User: The target is the ribonuclease VapC from the Terrabacteria group.

Target sequence: MSLLADTSGVLVLLDADHALHHAARSLLEREVLIVPSSILGEVDYLANARLGAQTARAFLEDTVTGAYDFVQVELEDMRRALALMQQYRDAHIGFVDASIVALAERYRLRRILTLDSRHFSLFRPAGLGHLELLP

Starting nanobody: DVQLQESGGGLVQAGGSLRLSCAASGSVSSFRFMGWWRQAPGKEREFVARISRLGATYLADSVKGRFTISIDSAENTLALQMNRLKPEDTAVYYCFAWNLNAYWGQGTQVTVSS

Computed backbone of the complex, before any changes:
Amino acid sequence: MSLLADTSGVLVLLDADHALHHAARSLLEREVLIVPSSILGEVDYLANARLGAQTARAFLEDTVTGAYDFVQVELEDMRRALALMQQYRDAHIGFVDASIVALAERYRLRRILTLDSRHFSLFRPAGLGHLELLP
Amino acid sequence: DVQLQESGGGLVQAGGSLRLSCAASGSVSSFRFMGWWRQAPGKEREFVARISRLGATYLADSVKGRFTISIDSAENTLALQMNRLKPEDTAVYYCFAWNLNAYWGQGTQVTVSS
């Protein structure tokens, strides 16, 4: 019933010209999109650079009004993310990816909207097994 | 333990209206989303409408313009106003709430006769 997004997943939803745009949009007919606080800066930067300021503002408006479910990365998630970054240090996993996995563990969310299947497929989240990567 | 109970279903002629209600044992403000799904005989459960804690709504294309979803915080209920009902709206309607886990009501029957 819910879909946790990373930056690449959000950008696909915002970019009507992306090959996977319609596949990603169709998921939102049945799924609530969860937007982690850790991706906001990167989404804003890249949406402004690639899609224009109006599109970047529209994404933030959807988050603020509750069209997307906003989830804050808390200090406890940051501690878990750091442990994941250390565990997967050879894969050079960054904080944003690790924070998403930490939230997936805390909220028991298996389904991730992302184009970054290489990094996310490496994780074995506690209590979840493998993540389901979409679209 | 969260309990959801639907009411307001029944038999109605095509073109008519019904209002469904869903009472929650916990505060409706504690859920991130609430909504309605329906299941016709022999079909999979399908999405009808949802509303976020902040009031944003999303309705399935098949009901857009005819159905309205709302939360009454004072009565601690979720409502679905169904107007211009069609025979294809005939289904069991389920209340849904989400906060970490999905919670479902037991359903209420809506039958629209032609």

Expert: All structures and outcomes here are computational predictions, with no experimental check behind them.

User: Numbering each chain sequentially, what does A56->S/W98->K do in the nanobody?

Expert: The predicted effect is strongly negative. In the parent sequence, A56 in CDR2 rests against the target's loop residues G66 and A67, while W98 in CDR3 covers its strand residues S2 and I34. Both replacements are more polar, and the design has no reliable placement on the target. Either mutation could be responsible.

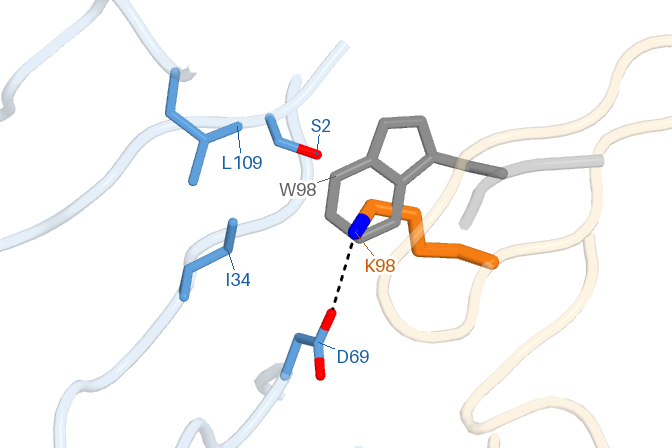
W98->K near target S2, I34 and D69, with the old side chain gray, the new one orange and target residues blue. In every panel, a dashed line is a polar contact in that particular model; some don't hold up in repeat predictions, and the text doesn't count them.

User: What about R50->A?

Expert: It scores far below the parent sequence. R50 in CDR2 hydrogen-bonds to the backbone of the target's helical L28 and touches its V32. Alanine lacks both the reach and the side-chain donors, which may explain why no clear binding arrangement emerges.

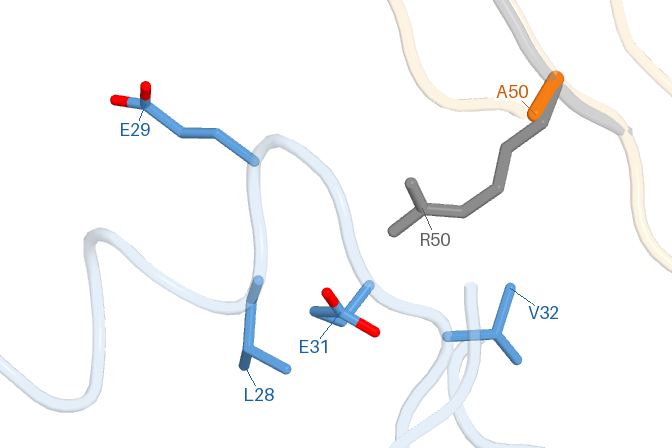
R50->A, overlaid on the parent pose, near target L28, E29 and V32.

User: And A56->Q?

Expert: This design ranks lower, and its position on the target is uncertain. Alanine fits close against target G66 and A67, so a longer, polar glutamine may be hard to accommodate.

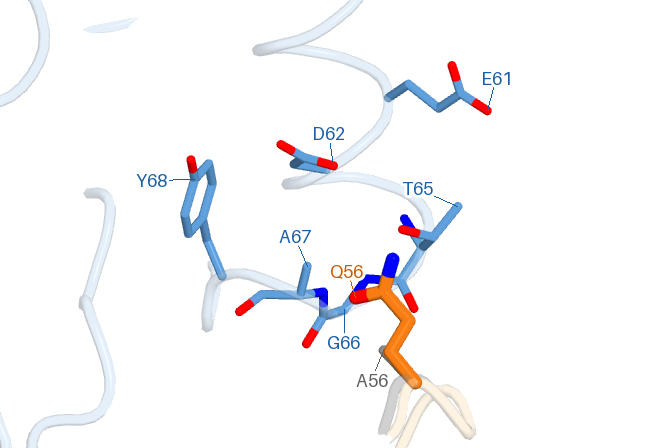
A56->Q, overlaid on the parent pose, near target T65, G66 and A67.

User: How does F33->W/L54->V fare?

Expert: It is predicted to be deleterious. F33 in CDR1 lies against target V32 and D69, and L54 in CDR2 against target T65 and G66. Tryptophan might crowd the first site, or valine fall short of the second, but the new contacts are too uncertain to tell.

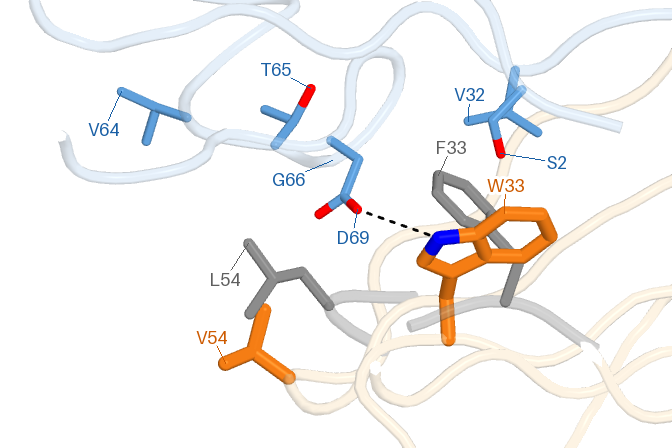
F33->W/L54->V beside target V32, T65, G66 and D69.

User: What happens with L54->N/A56->Q?

Expert: The design scores below the parent sequence and lacks a dependable pose. Two nonpolar side chains facing the target's T65 to A67 stretch become amides. A56->Q is already unfavorable alone, so the asparagine's contribution is unclear.

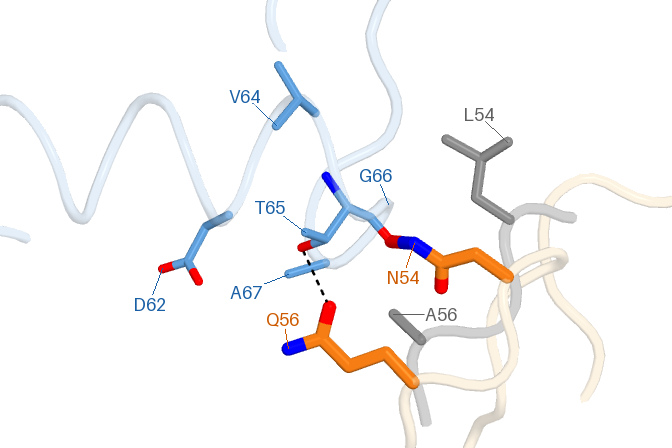
L54->N/A56->Q beside target T65, G66 and A67.

User: And F33->P/L100->I?

Expert: This is expected to be a much weaker binder. Proline removes the ring that meets target V32 and D69 and may distort CDR1. Isoleucine reshapes the CDR3 side chain touching the target's helical Y107. With no trustworthy complex, and both changed together, their effects cannot be separated.

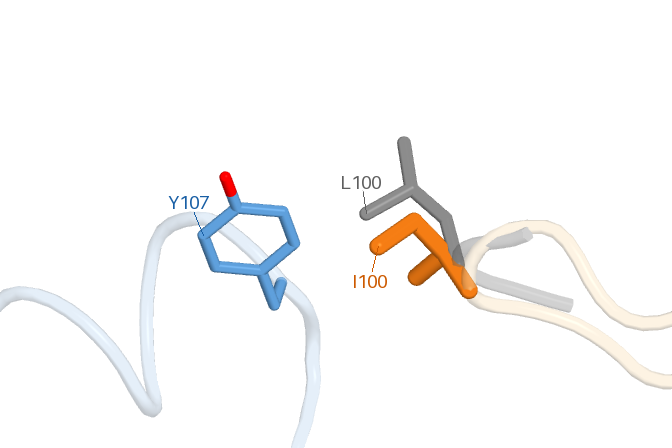
L100->I, overlaid on the parent pose, near target Y107.

User: What does R32->F/F96->L do?

Expert: It ranks far lower, with no settled pose. R32 in CDR1 forms a salt bridge with target D69 and a hydrogen bond to the backbone of target F70, and a phenylalanine side chain can make neither. Leucine also replaces the CDR3 ring lying against target M1. Either loss could matter.

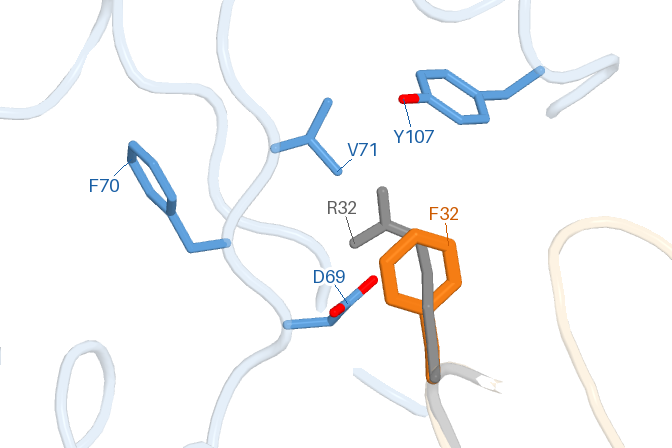
R32->F, overlaid on the parent pose, near target D69, F70 and V71.

User: What about W98->K alone?

Expert: The mutation is predicted to be strongly deleterious, even without A56->S. The lysine's contacts are unresolved, but a flexible, charged chain is probably a poor substitute for a broad ring over target S2 and hydrophobic I34.

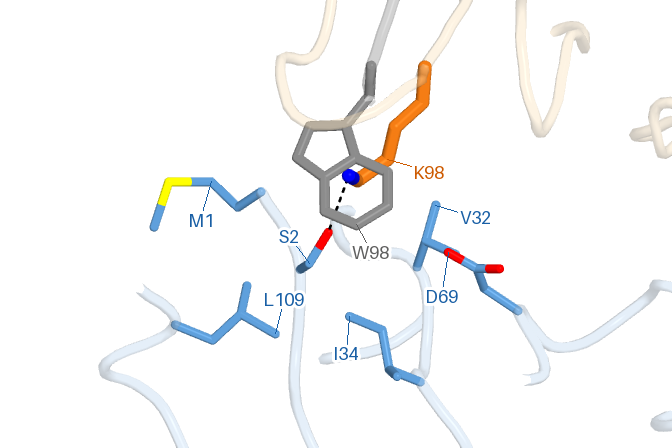
W98->K beside target S2, V32, I34 and D69.

User: And F96->M?

Expert: Its predicted effect is negative. Methionine keeps the position hydrophobic, yet the design cannot be placed with confidence. Target M1 may pack better against the flat, rigid ring of F96.

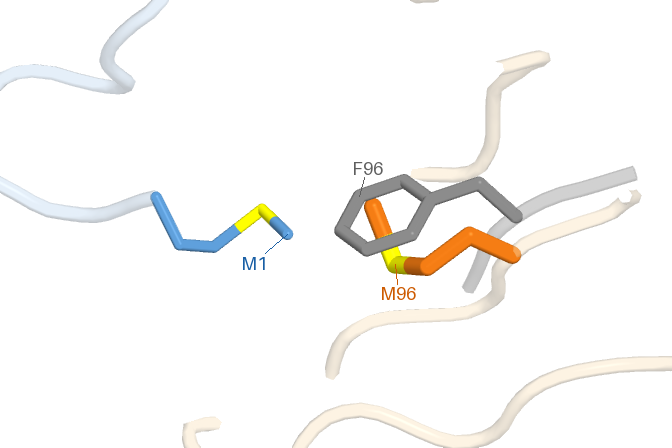
F96->M beside target M1.

User: How does Y58->F/A102->E compare?

Expert: It scores above the parent sequence. Position 58 in CDR2 touches target E29 with or without its hydroxyl. In CDR3, A102 has no consistent target contact, whereas E102 lies against target M1 and hydrogen-bonds to its backbone. That bond plausibly explains the gain, though neither mutation is tested alone. Both carry forward into the new parent sequence.

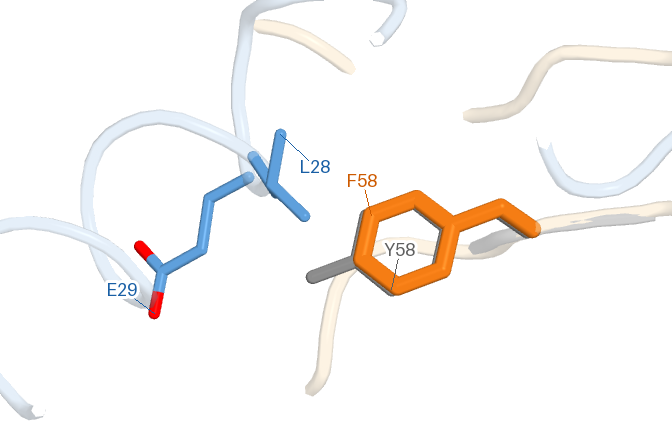
Y58->F beside target L28 and E29.

User: What does R50->S/F96->Y do on that background?

Expert: The design ranks far lower, and its binding geometry is unclear. Serine is probably too short to keep R50's bond to the target's L28 backbone, while tyrosine adds a hydroxyl to the ring touching target M1. Both may contribute.

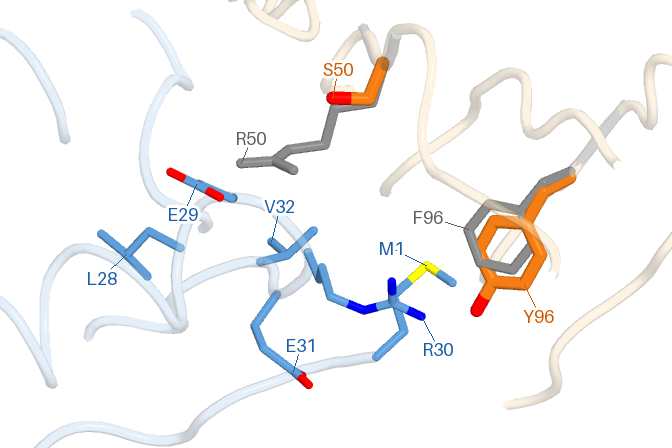
R50->S/F96->Y, overlaid on the parent pose, near target M1, L28 and E29.

User: And L54->D/F96->Y?

Expert: The predicted effect is strongly negative, with no reliable complex to inspect. Aspartate brings a charge to where leucine meets target T65 and G66, which could be costly to bury. The tyrosine, replacing the ring against target M1, could also be at fault.

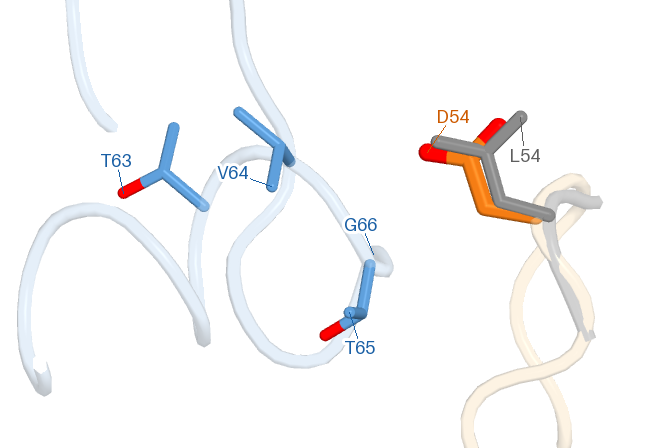
L54->D, overlaid on the parent pose, near target V64, T65 and G66.

User: What about R50->G/S52->T?

Expert: A much weaker binder is expected. Glycine removes the side chain that bonds to target L28. S52 in CDR2 hydrogen-bonds to the backbone of target G66, where threonine's extra methyl might interfere. The pose is too uncertain to confirm either explanation.

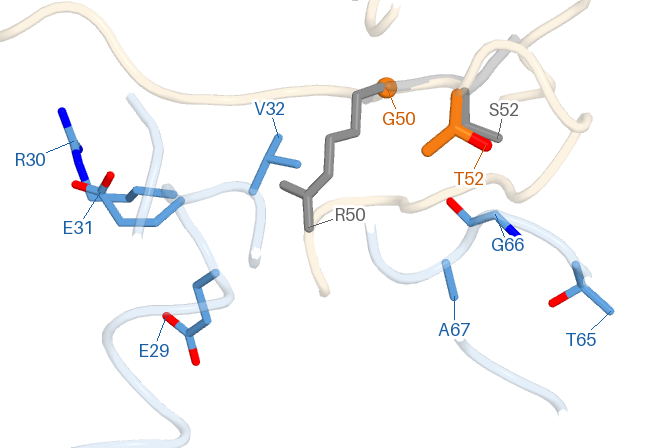
R50->G/S52->T, overlaid on the parent pose, near target E29, V32 and G66.

User: How does L100->F fare?

Expert: It is predicted to be strongly beneficial. L100 touches only Y107 on the target, while F100 also reaches V71 and L109, suggesting that the larger ring fills this hydrophobic patch more completely. Elsewhere, the nanobody's R50 gains a hydrogen bond to the backbone of target E29. This design becomes the parent sequence.

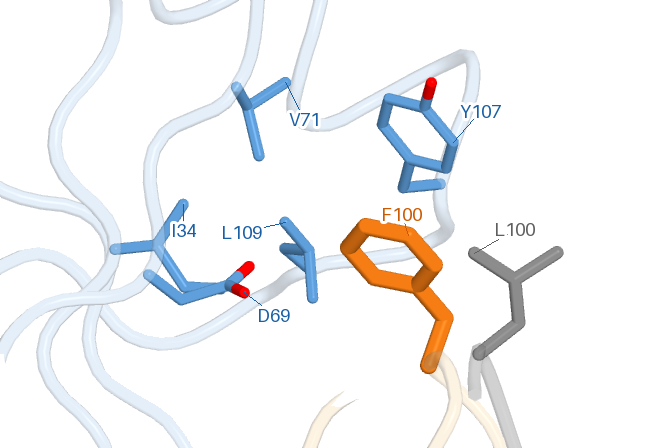
L100->F beside target V71, Y107 and L109.

User: What happens with F33->Y/R50->S?

Expert: It scores far below the parent sequence. Y33 keeps the contacts with target V32 and D69 and adds hydrogen bonds to the target backbone at G66, A67 and D69. S50, however, loses arginine's bonds to target L28 and E29. Nearby packing shifts, the nanobody's S52 loses its bond to target G66, and framework F47 leaves target E29. The losses seem to outweigh the new bonds, though the effect of Y33 alone is unknown.

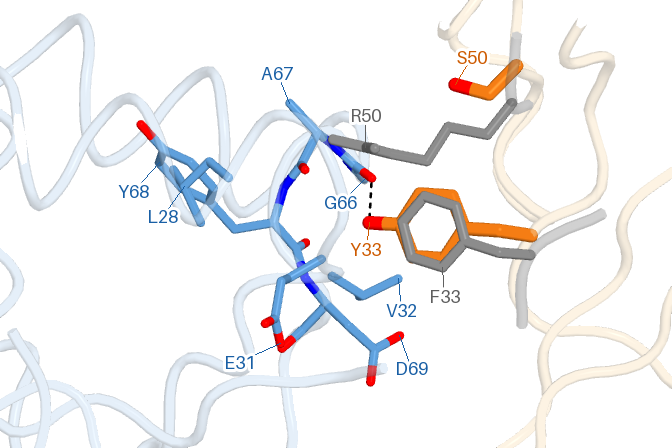
F33->Y/R50->S beside target L28, V32, G66, A67 and D69.

User: And R50->N?

Expert: This design ranks far lower. Asparagine makes no lasting target contact, so the backbone bonds to target L28 and E29 disappear, and a new contact between the nanobody's W98 and target V32 does not compensate. Polarity without arginine's reach and charge appears insufficient.

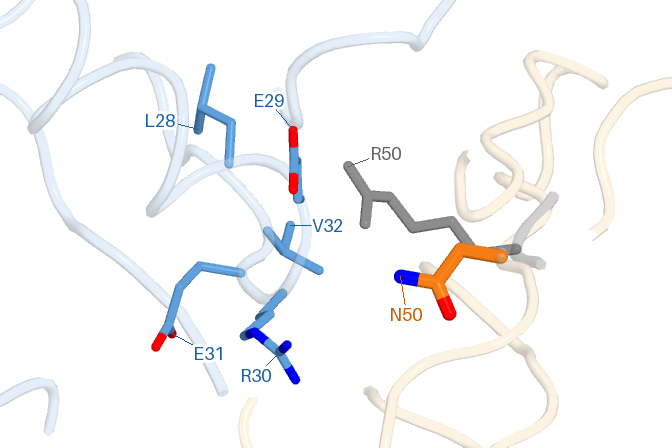
R50->N beside target L28, E29 and V32.

User: Which design is best overall, and what does this target want from a binder?

Expert: The best carries Y58->F/L100->F/A102->E. It ranks far higher than the starting nanobody, with moderate confidence in its predicted interface.

Final sequence: DVQLQESGGGLVQAGGSLRLSCAASGSVSSFRFMGWWRQAPGKEREFVARISRLGATFLADSVKGRFTISIDSAENTLALQMNRLKPEDTAVYYCFAWNFNEYWGQGTQVTVSS

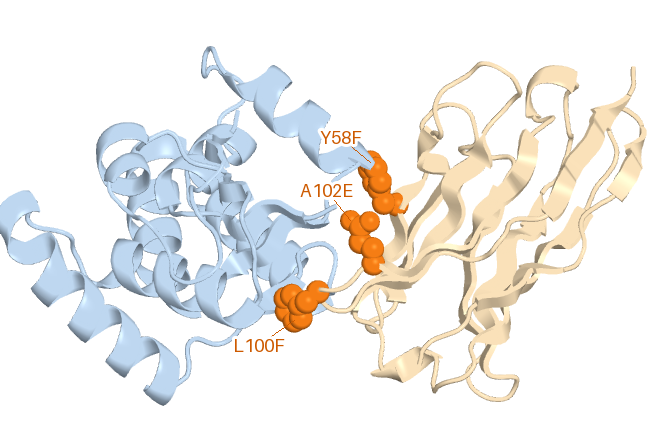
The final complex, with the target pale blue, the nanobody pale orange and the side chains from Y58->F/L100->F/A102->E as orange spheres.

The predictions favor large aromatic side chains over the target's hydrophobic surface: W98 on target S2 and I34, and F100 on target V71, Y107 and L109. They also favor arginine at 50, long enough to reach the target backbone at L28 and E29. Single mutations support each of these choices.

Around target M1, they favor phenylalanine at 96, alongside the unvaried framework residues W37 and W104, and probably a hydrogen-bond acceptor such as E102. Against the target's T65 to A67 stretch, they favor a small residue at 56. The evidence for nonpolar L54 and small, hydrogen-bonding S52 on that stretch comes only from paired mutations, as does that for positively charged R32 and aromatic F33 at target D69, and F58 at target E29.

The predictions argue against shortening R50, putting lysine at 98, glutamine at 56 or methionine at 96, and giving up R50's backbone bonds in exchange for new ones elsewhere.